# Fitting a minibinder to a Crp/Fnr family regulator

The binder covers a largely helical surface of a Crp/Fnr family transcriptional regulator from Bauldia. Leucine, isoleucine and methionine side chains form a hydrophobic strip there, bordered by charged residues. The binder has 64 residues and two helices.

Target sequence: MNGVIEDGIAAAMGRAGVPVRTYHQGAVVFVKDDEADCAYVVKTGRVEIREKGRVLESIGPGEIFGEVGMIDRGRRSASAVAIEPTEVHMIDREAFDRLVRGDAEFSLAIMRDLARRLRSMNAHQSPPTGLPLAPGLGGRRSAG

Starting binder: SYYRRYARRVRALLYLYRAALEYGRRYYSDDDAEGRDYYYRLYRFRRILDRDIDRARRLERRAR

Folding the sequences together gives this model.
Amino acid sequence: MNGVIEDGIAAAMGRAGVPVRTYHQGAVVFVKDDEADCAYVVKTGRVEIREKGRVLESIGPGEIFGEVGMIDRGRRSASAVAIEPTEVHMIDREAFDRLVRGDAEFSLAIMRDLARRLRSMNAHQSPPTGLPLAPGLGGRRSAG
Amino acid sequence: SYYRRYARRVRALLYLYRAALEYGRRYYSDDDAEGRDYYYRLYRFRRILDRDIDRARRLERRAR
């Protein structure tokens, strides 16, 4: 078991005991302009952040998403779609506040992750090439 | 929309940075290696964040 080596966010999720939720391939986790009452950390699988058919980011195991709208109490700035079978830790506002105040490794790990992604955002506005984007992705049956 | 998403992320990072400073003030001392390492990691993030804060403020002024 390599839990300590995997990363700081995954270790914090194990300690926090937050709920795990499962999504099938193609399932929509949230839609742009939804209320942002929680954040998510990918446990297994992969989520794409999308706007108007473009893939803005790809989120893998140990990485957080949906945190911005929760932090600033705004709405979701984009949609999130599971592109394979995916398990996520679901972090509501109370759990997030507890982790940020009491778990330095959680905060540092999220800061590191977000800073890396912010630098990527500056370098390129990633085009949504090569990905299957179909209208009405929610509830999609898996083909493979 | 890029500019707004960018600025929101910079503000979220600043929120987390402030929370990390608060944690450090509560639980670490500057006089030991663990505290020094912790604050060094924060200084590294802050230097990067300063450039992004300035960029976000300029972009918000122009977006009006």
């Amino acid at each position: 078991m390599n839990g300590v080596i995997e990363d700081g966010i995954a270790a914090a999720m194990g300690r926090a005991g937050v709920p795990v939720r499962t999504y099938h391939q193609g399932a929509v986790v949230f839609v742009k302009d939804d209320e942002a009452d929680c954040a998510y950390v990918v446990k297994t699988g992969r989520v794409e952040i999308r706007e108007k058919g473009r893939v803005l980011e790809s989120i893998g195991p140990g990485e957080i998403f949906g945190e911005v709208g929760m932090i600033d109490r705004g709405r979701r700035s984009a949609s999130a779609v599971a592109i394979e079978p995916t398990e996520v830790h679901m972090i509501d506002r109370e759990a997030f506040d507890r982790l940020v105040r009491g778990d330095a490794e959680f905060s540092l790990a999220i800061m590191r992750d977000l800073a890396r992604r912010l630098r990527s955002m500056n370098a390129h506005q990633s085009p949504p090439t090569g990905l299957p984007l179909a209208p009405g992705l929610g509830g999609r049956r898996s083909a493979g | 929309s890029y500019y707004r998403r960018y600025a929101r992320r910079v503000r979220a990072l600043l929120y987390l940075y402030r929370a990390a400073l608060e944690y450090g003030r509560r639980y670490y001392s500057d006089d030991d290696a663990e505290g020094r390492d912790y604050y060094y990691r924060l200084y590294r993030f802050r230097r990067i964040l300063d450039r992004d804060i300035d960029r976000a403020r300029r972009l918000e002024r122009r977006a009006r």

Every structure and binding effect described here is computed, not measured. Each round tests a mutation on the best design so far, called the incumbent.

## Round 1: Phe45Val

How should Phe45Val rank against the starting design in predicted binding?

Result: Level with it. In the binder's second helix, Phe45 lies against the target's Met111 and Ala115. Valine reaches only Met111, but the binder's Leu13 picks up Ala115, which may compensate. Phe45 stays.

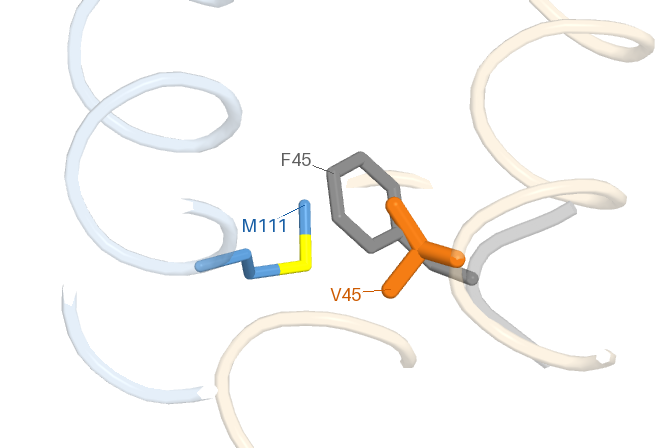
Phe45Val beside target Met111, with the old binder overlaid on the new pose, the old side chain gray, the new one orange and target residues blue. These views use one predicted model apiece and draw its polar contacts as dashes; the text follows the consensus of the predictions, so the two can differ.

## Round 2: Leu13Tyr

Is Leu13Tyr predicted to make a better binder?

Result: No, a worse one. Leu13, in the first helix, rests on the target's Met111 and Leu114. Tyrosine trades Met111 for Leu118, and the binder shifts position, suggesting that the ring fits poorly here. Leucine is retained.

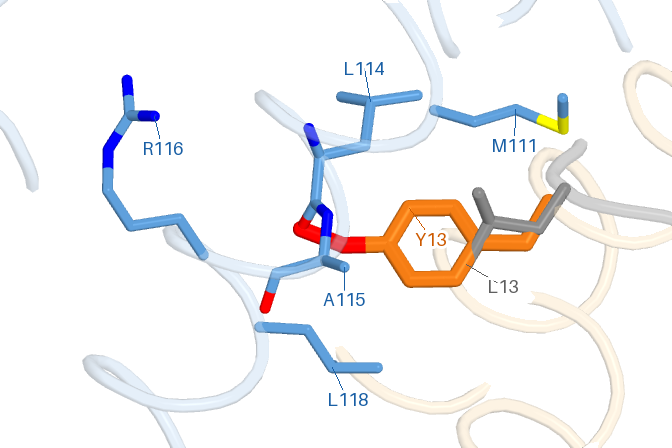
Leu13Tyr with target Met111, Leu114, Ala115 and Leu118.

## Round 3: Tyr17Leu

If Tyr17Leu were the only change, would predicted binding stay the same?

Result: Yes, about the same. Tyr17, in the first helix, leans on the target's Met111, which leucine only grazes. This contact seems to contribute little, and the incumbent stands.

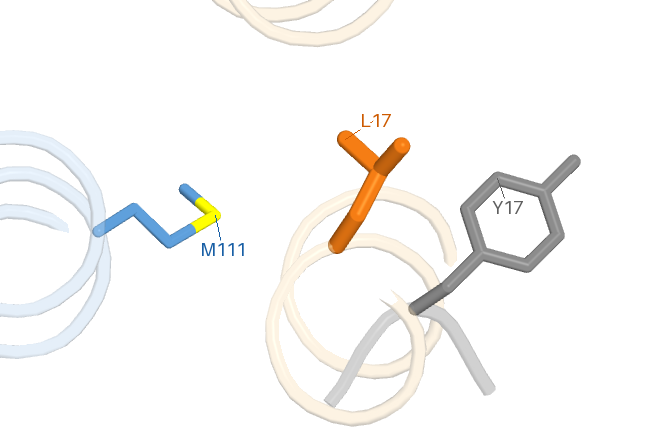
Tyr17Leu beside target Met111.

## Round 4: Ile48Glu

Where should Ile48Glu rank against the incumbent in modelled binding?

Result: Above it. Ile48, in the second helix, hardly reaches the target's Arg119, whereas glutamate forms a salt bridge with it. Giving that positive charge a partner probably explains the gain. Glu48 is carried forward.

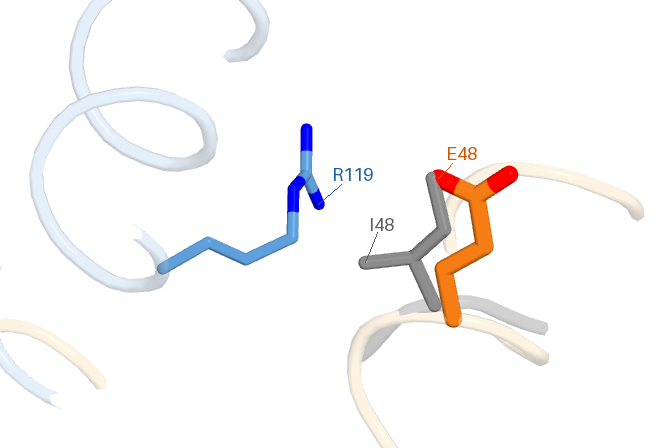
Ile48Glu and target Arg119, with the old binder overlaid on the new pose.

## Round 5: Asp52Leu

Does Asp52Leu improve predicted binding?

Result: Yes, it does. A helical turn beyond Glu48, Asp52 touches the target's Leu118 and forms a salt bridge with Arg119. Leucine gives up the bridge but keeps Leu118, while the binder's Arg55 gains a hydrogen bond to the target's Asn122. With Glu48 available to Arg119, a hydrophobic neighbor for Leu118 may be worth more than another acid. Leu52 joins the incumbent.

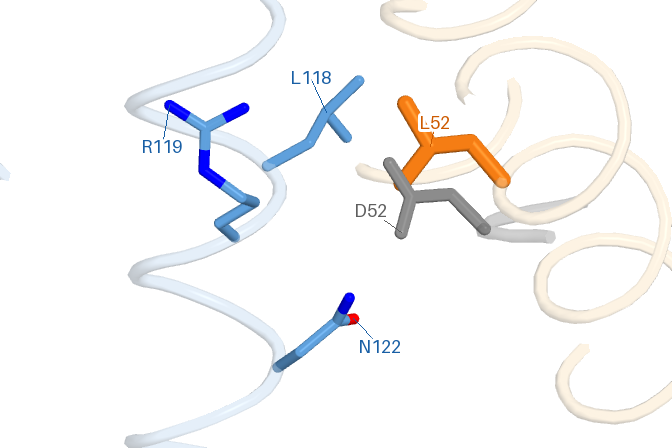
Asp52Leu with target Leu118, Arg119 and Asn122.

## Round 6: Arg41Glu

With Arg41Glu as the only difference, would computed binding hold steady?

Result: Yes, roughly. Arg41, in the second helix, pairs with the target's Glu105 but sits near the similarly charged Arg112. Glutamate pairs with Arg112 instead and touches the target's Leu108. Exchanging salt bridges appears to be an even trade, so Arg41 remains.

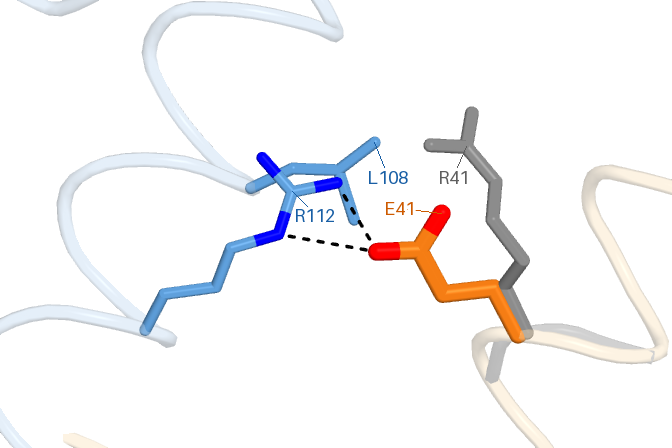
Arg41Glu with target Leu108 and Arg112, the old binder overlaid on the new pose.

## Round 7: Leu13Ala

How should Leu13Ala rank against the incumbent in predicted binding?

Result: Far below it. Leucine here contacts the target's Met111, Leu114 and Ala115, while alanine touches only Ile71. The binder moves, and its Arg41 loses the salt bridge to the target's Glu105. A methyl group is probably too small to seat the helix. Leu13 stays.

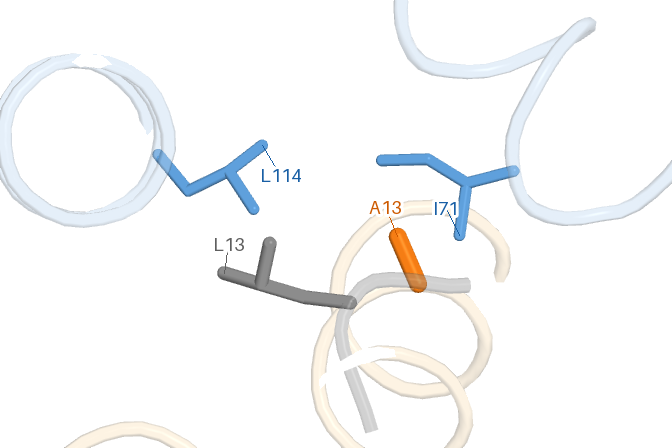
Leu13Ala with target Ile71 and Leu114, the old binder overlaid on the new pose.

## Round 8: Leu52Tyr

Is Leu52Tyr expected to make a better binder?

Result: Yes. Leucine contacts only the target's Leu118. Tyrosine spreads across Ala115, Leu118 and Arg119 and hydrogen-bonds to the Ala115 backbone. The broader coverage may account for the gain. The incumbent now carries Glu48 and Tyr52.

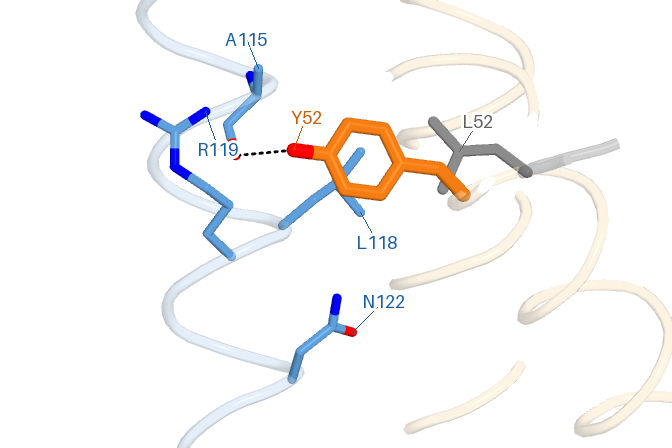
Leu52Tyr with target Ala115, Leu118, Arg119 and Asn122.

## Round 9: Tyr6Arg

If Tyr6Arg were the only change, would predicted binding be unaffected?

Result: No, it would fall sharply. Tyr6, early in the first helix, covers the target's Leu118, Met121 and Asn122 and hydrogen-bonds to Asn122. Arginine keeps that bond and the Met121 contact but loses Leu118, and the binder's Tyr2 loses its hydrogen bond to the Met121 backbone. A charged chain seems a poor substitute for a ring on this nonpolar patch. Tyr6 is kept.

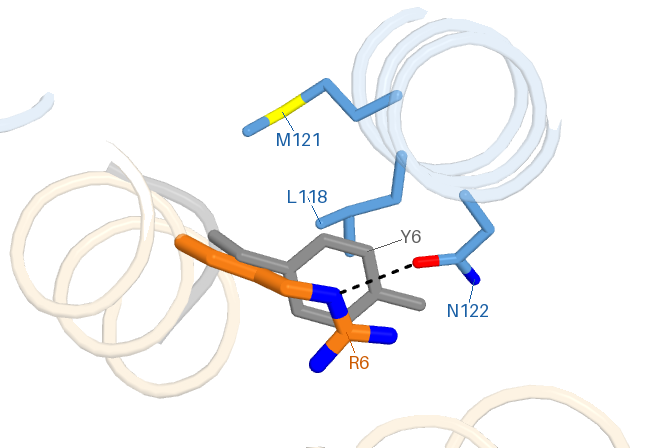
Tyr6Arg with target Leu118, Met121 and Asn122.

## Round 10: Ile53Leu

Where should Ile53Leu rank in computed binding?

Result: Level with the incumbent. Neither side chain at this second-helix position touches the target consistently, and small contact changes elsewhere bring no evident benefit. Ile53 remains.

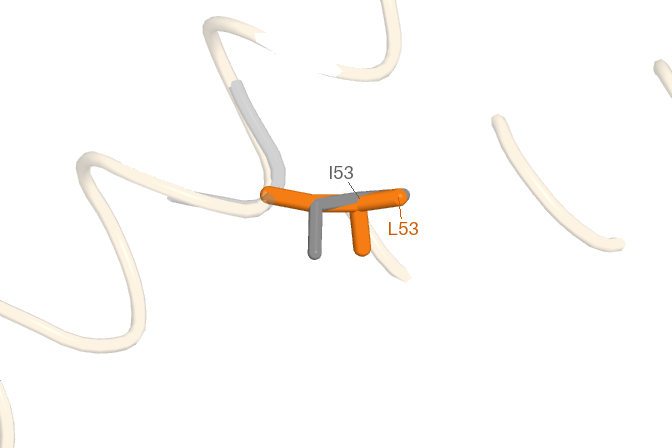
Ile53Leu, with no target residue near enough to draw.

## Round 11: Arg64Gln

Does Arg64Gln strengthen predicted binding?

Result: No, it is about the same. The binder's last residue lies beyond the second helix and has no lasting target contact as arginine or glutamine, so its charge probably matters little. The incumbent is unchanged.

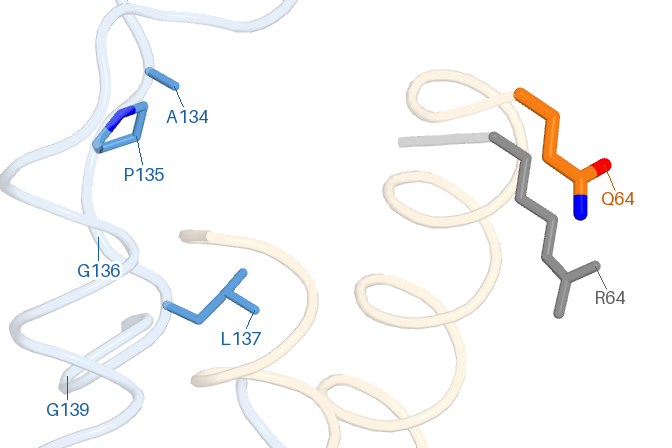
Arg64Gln near target Ala134, Pro135, Gly136 and Leu137.

## Round 12: Arg61Gln

With only Arg61Gln changed, would modelled binding remain the same?

Result: Yes, essentially. Near the end of the second helix, arginine has no stable hold on the target, and glutamine finds none either. Arg61 stays.

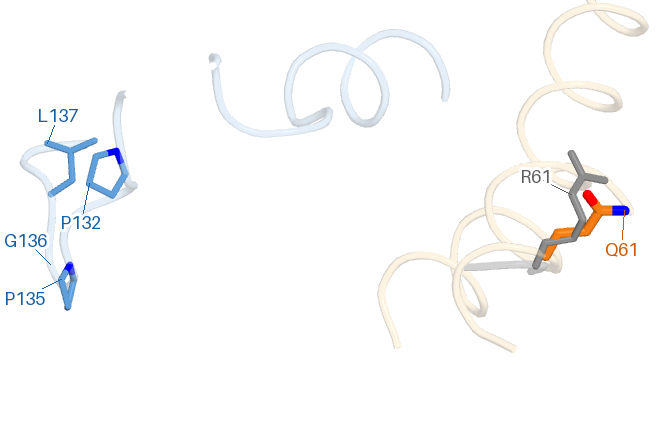
Arg61Gln near target Pro132, Pro135, Gly136 and Leu137.

## Round 13: Ala12Ile

How should Ala12Ile rank against the incumbent in predicted binding?

Result: Below it. Ala12, in the first helix, sits against the target's Ile71, and isoleucine also reaches Val68 and Leu114. However, the binder's Arg8 loses its hydrogen bond to the target's Arg75 backbone, and the binder's Val10 loses touch with Leu118. The branched side chain may crowd a close fit. Alanine is retained.

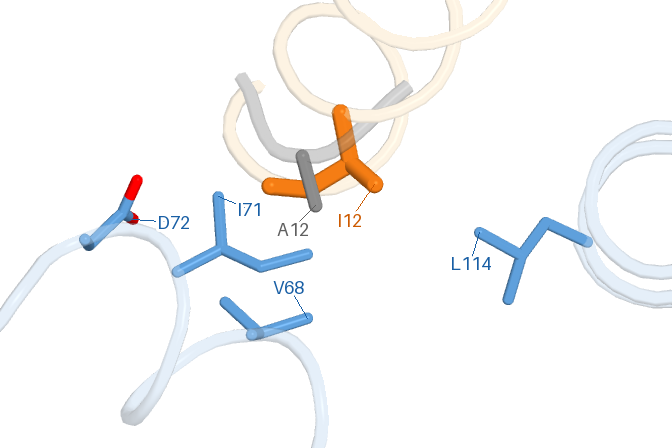
Ala12Ile with target Val68, Ile71, Asp72 and Leu114.

## Round 14: Leu13Met

Is Leu13Met predicted to make a better binder?

Result: No, a comparable one. Methionine keeps leucine's contact with the target's Met111 and touches Ala115 in place of Leu114. Set beside tyrosine and alanine, this suggests that the site suits a medium-sized hydrophobic chain that reaches Met111. Leu13 remains.

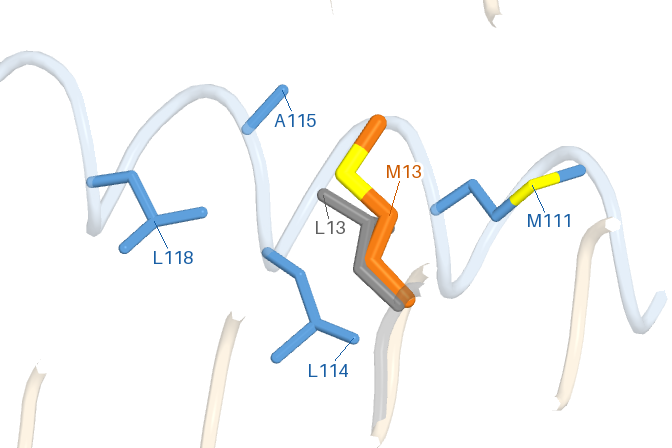
Leu13Met with target Met111, Leu114, Ala115 and Leu118.

## Round 15: Tyr52Phe

If Tyr52Phe were the only difference, would predicted binding stay the same?

Result: Yes, about the same. Phenylalanine loses the hydrogen bond to the target's Ala115 backbone but still covers Ala115, Leu118 and Arg119. The ring, rather than the hydroxyl, therefore seems to supply the advantage over leucine. Tyr52 stays.

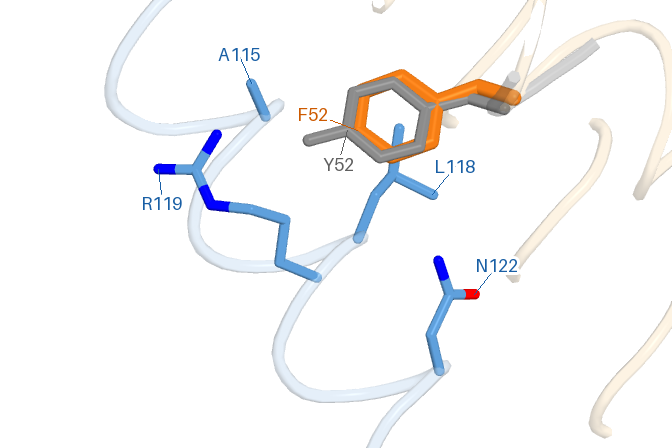
Tyr52Phe with target Ala115, Leu118, Arg119 and Asn122.

## Round 16: Arg61Asn

Where should Arg61Asn rank in expected binding?

Result: Level with the incumbent. Like arginine and glutamine at this position, asparagine makes no persistent contact with the target. Arg61 is kept.

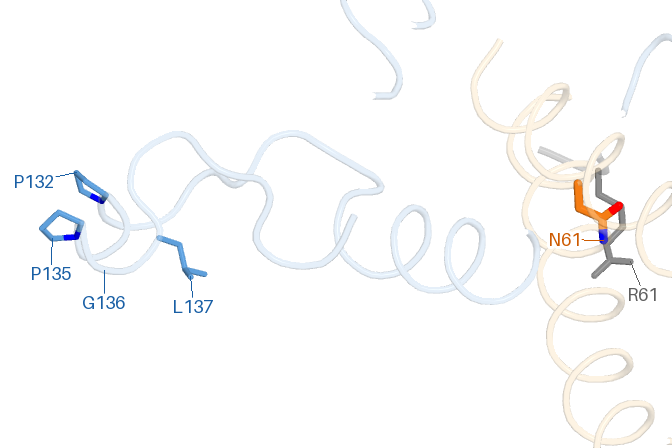
Arg61Asn near target Pro132, Pro135, Gly136 and Leu137.

## The final design

The best design is Ile48Glu/Asp52Tyr, reached in round 8. It is predicted to bind far better than the starting design, and its interface is modelled with confidence.

Final binder: SYYRRYARRVRALLYLYRAALEYGRRYYSDDDAEGRDYYYRLYRFRRELDRYIDRARRLERRAR

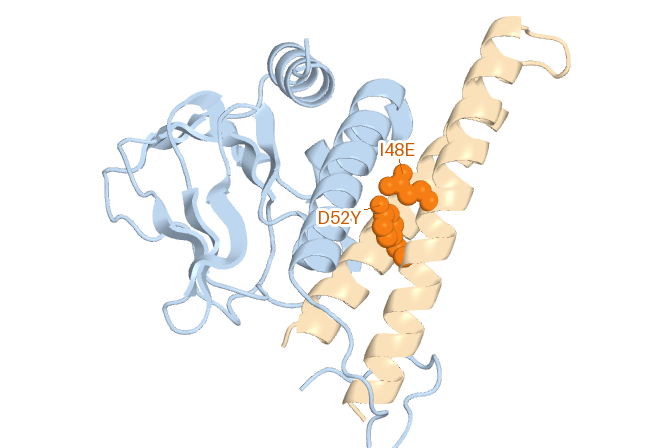
The final complex, with the target pale blue, the binder pale orange and the side chains that differ from the start as orange spheres.

## What this target wants

The predictions favor close hydrophobic coverage of the target's helix from Met111 to Asn122. On the binder's first helix, that means tyrosine at position 6 over Leu118 and Met121, leucine or methionine at 13 against Met111, and a small alanine at 12 against Ile71. On the second helix, they favor glutamate at 48 to pair with the target's Arg119 and an aromatic ring at 52 across Ala115, Leu118 and Arg119.

The binder's Arg8 and Arg9 also form modelled salt bridges with the target's Asp72 and Glu57, though neither was varied. Binder positions 17, 41, 45, 53, 61 and 64 tolerate the substitutions tried without a predicted gain.

The predictions argue against arginine at 6, the bulk of isoleucine at 12, and either alanine or tyrosine at 13.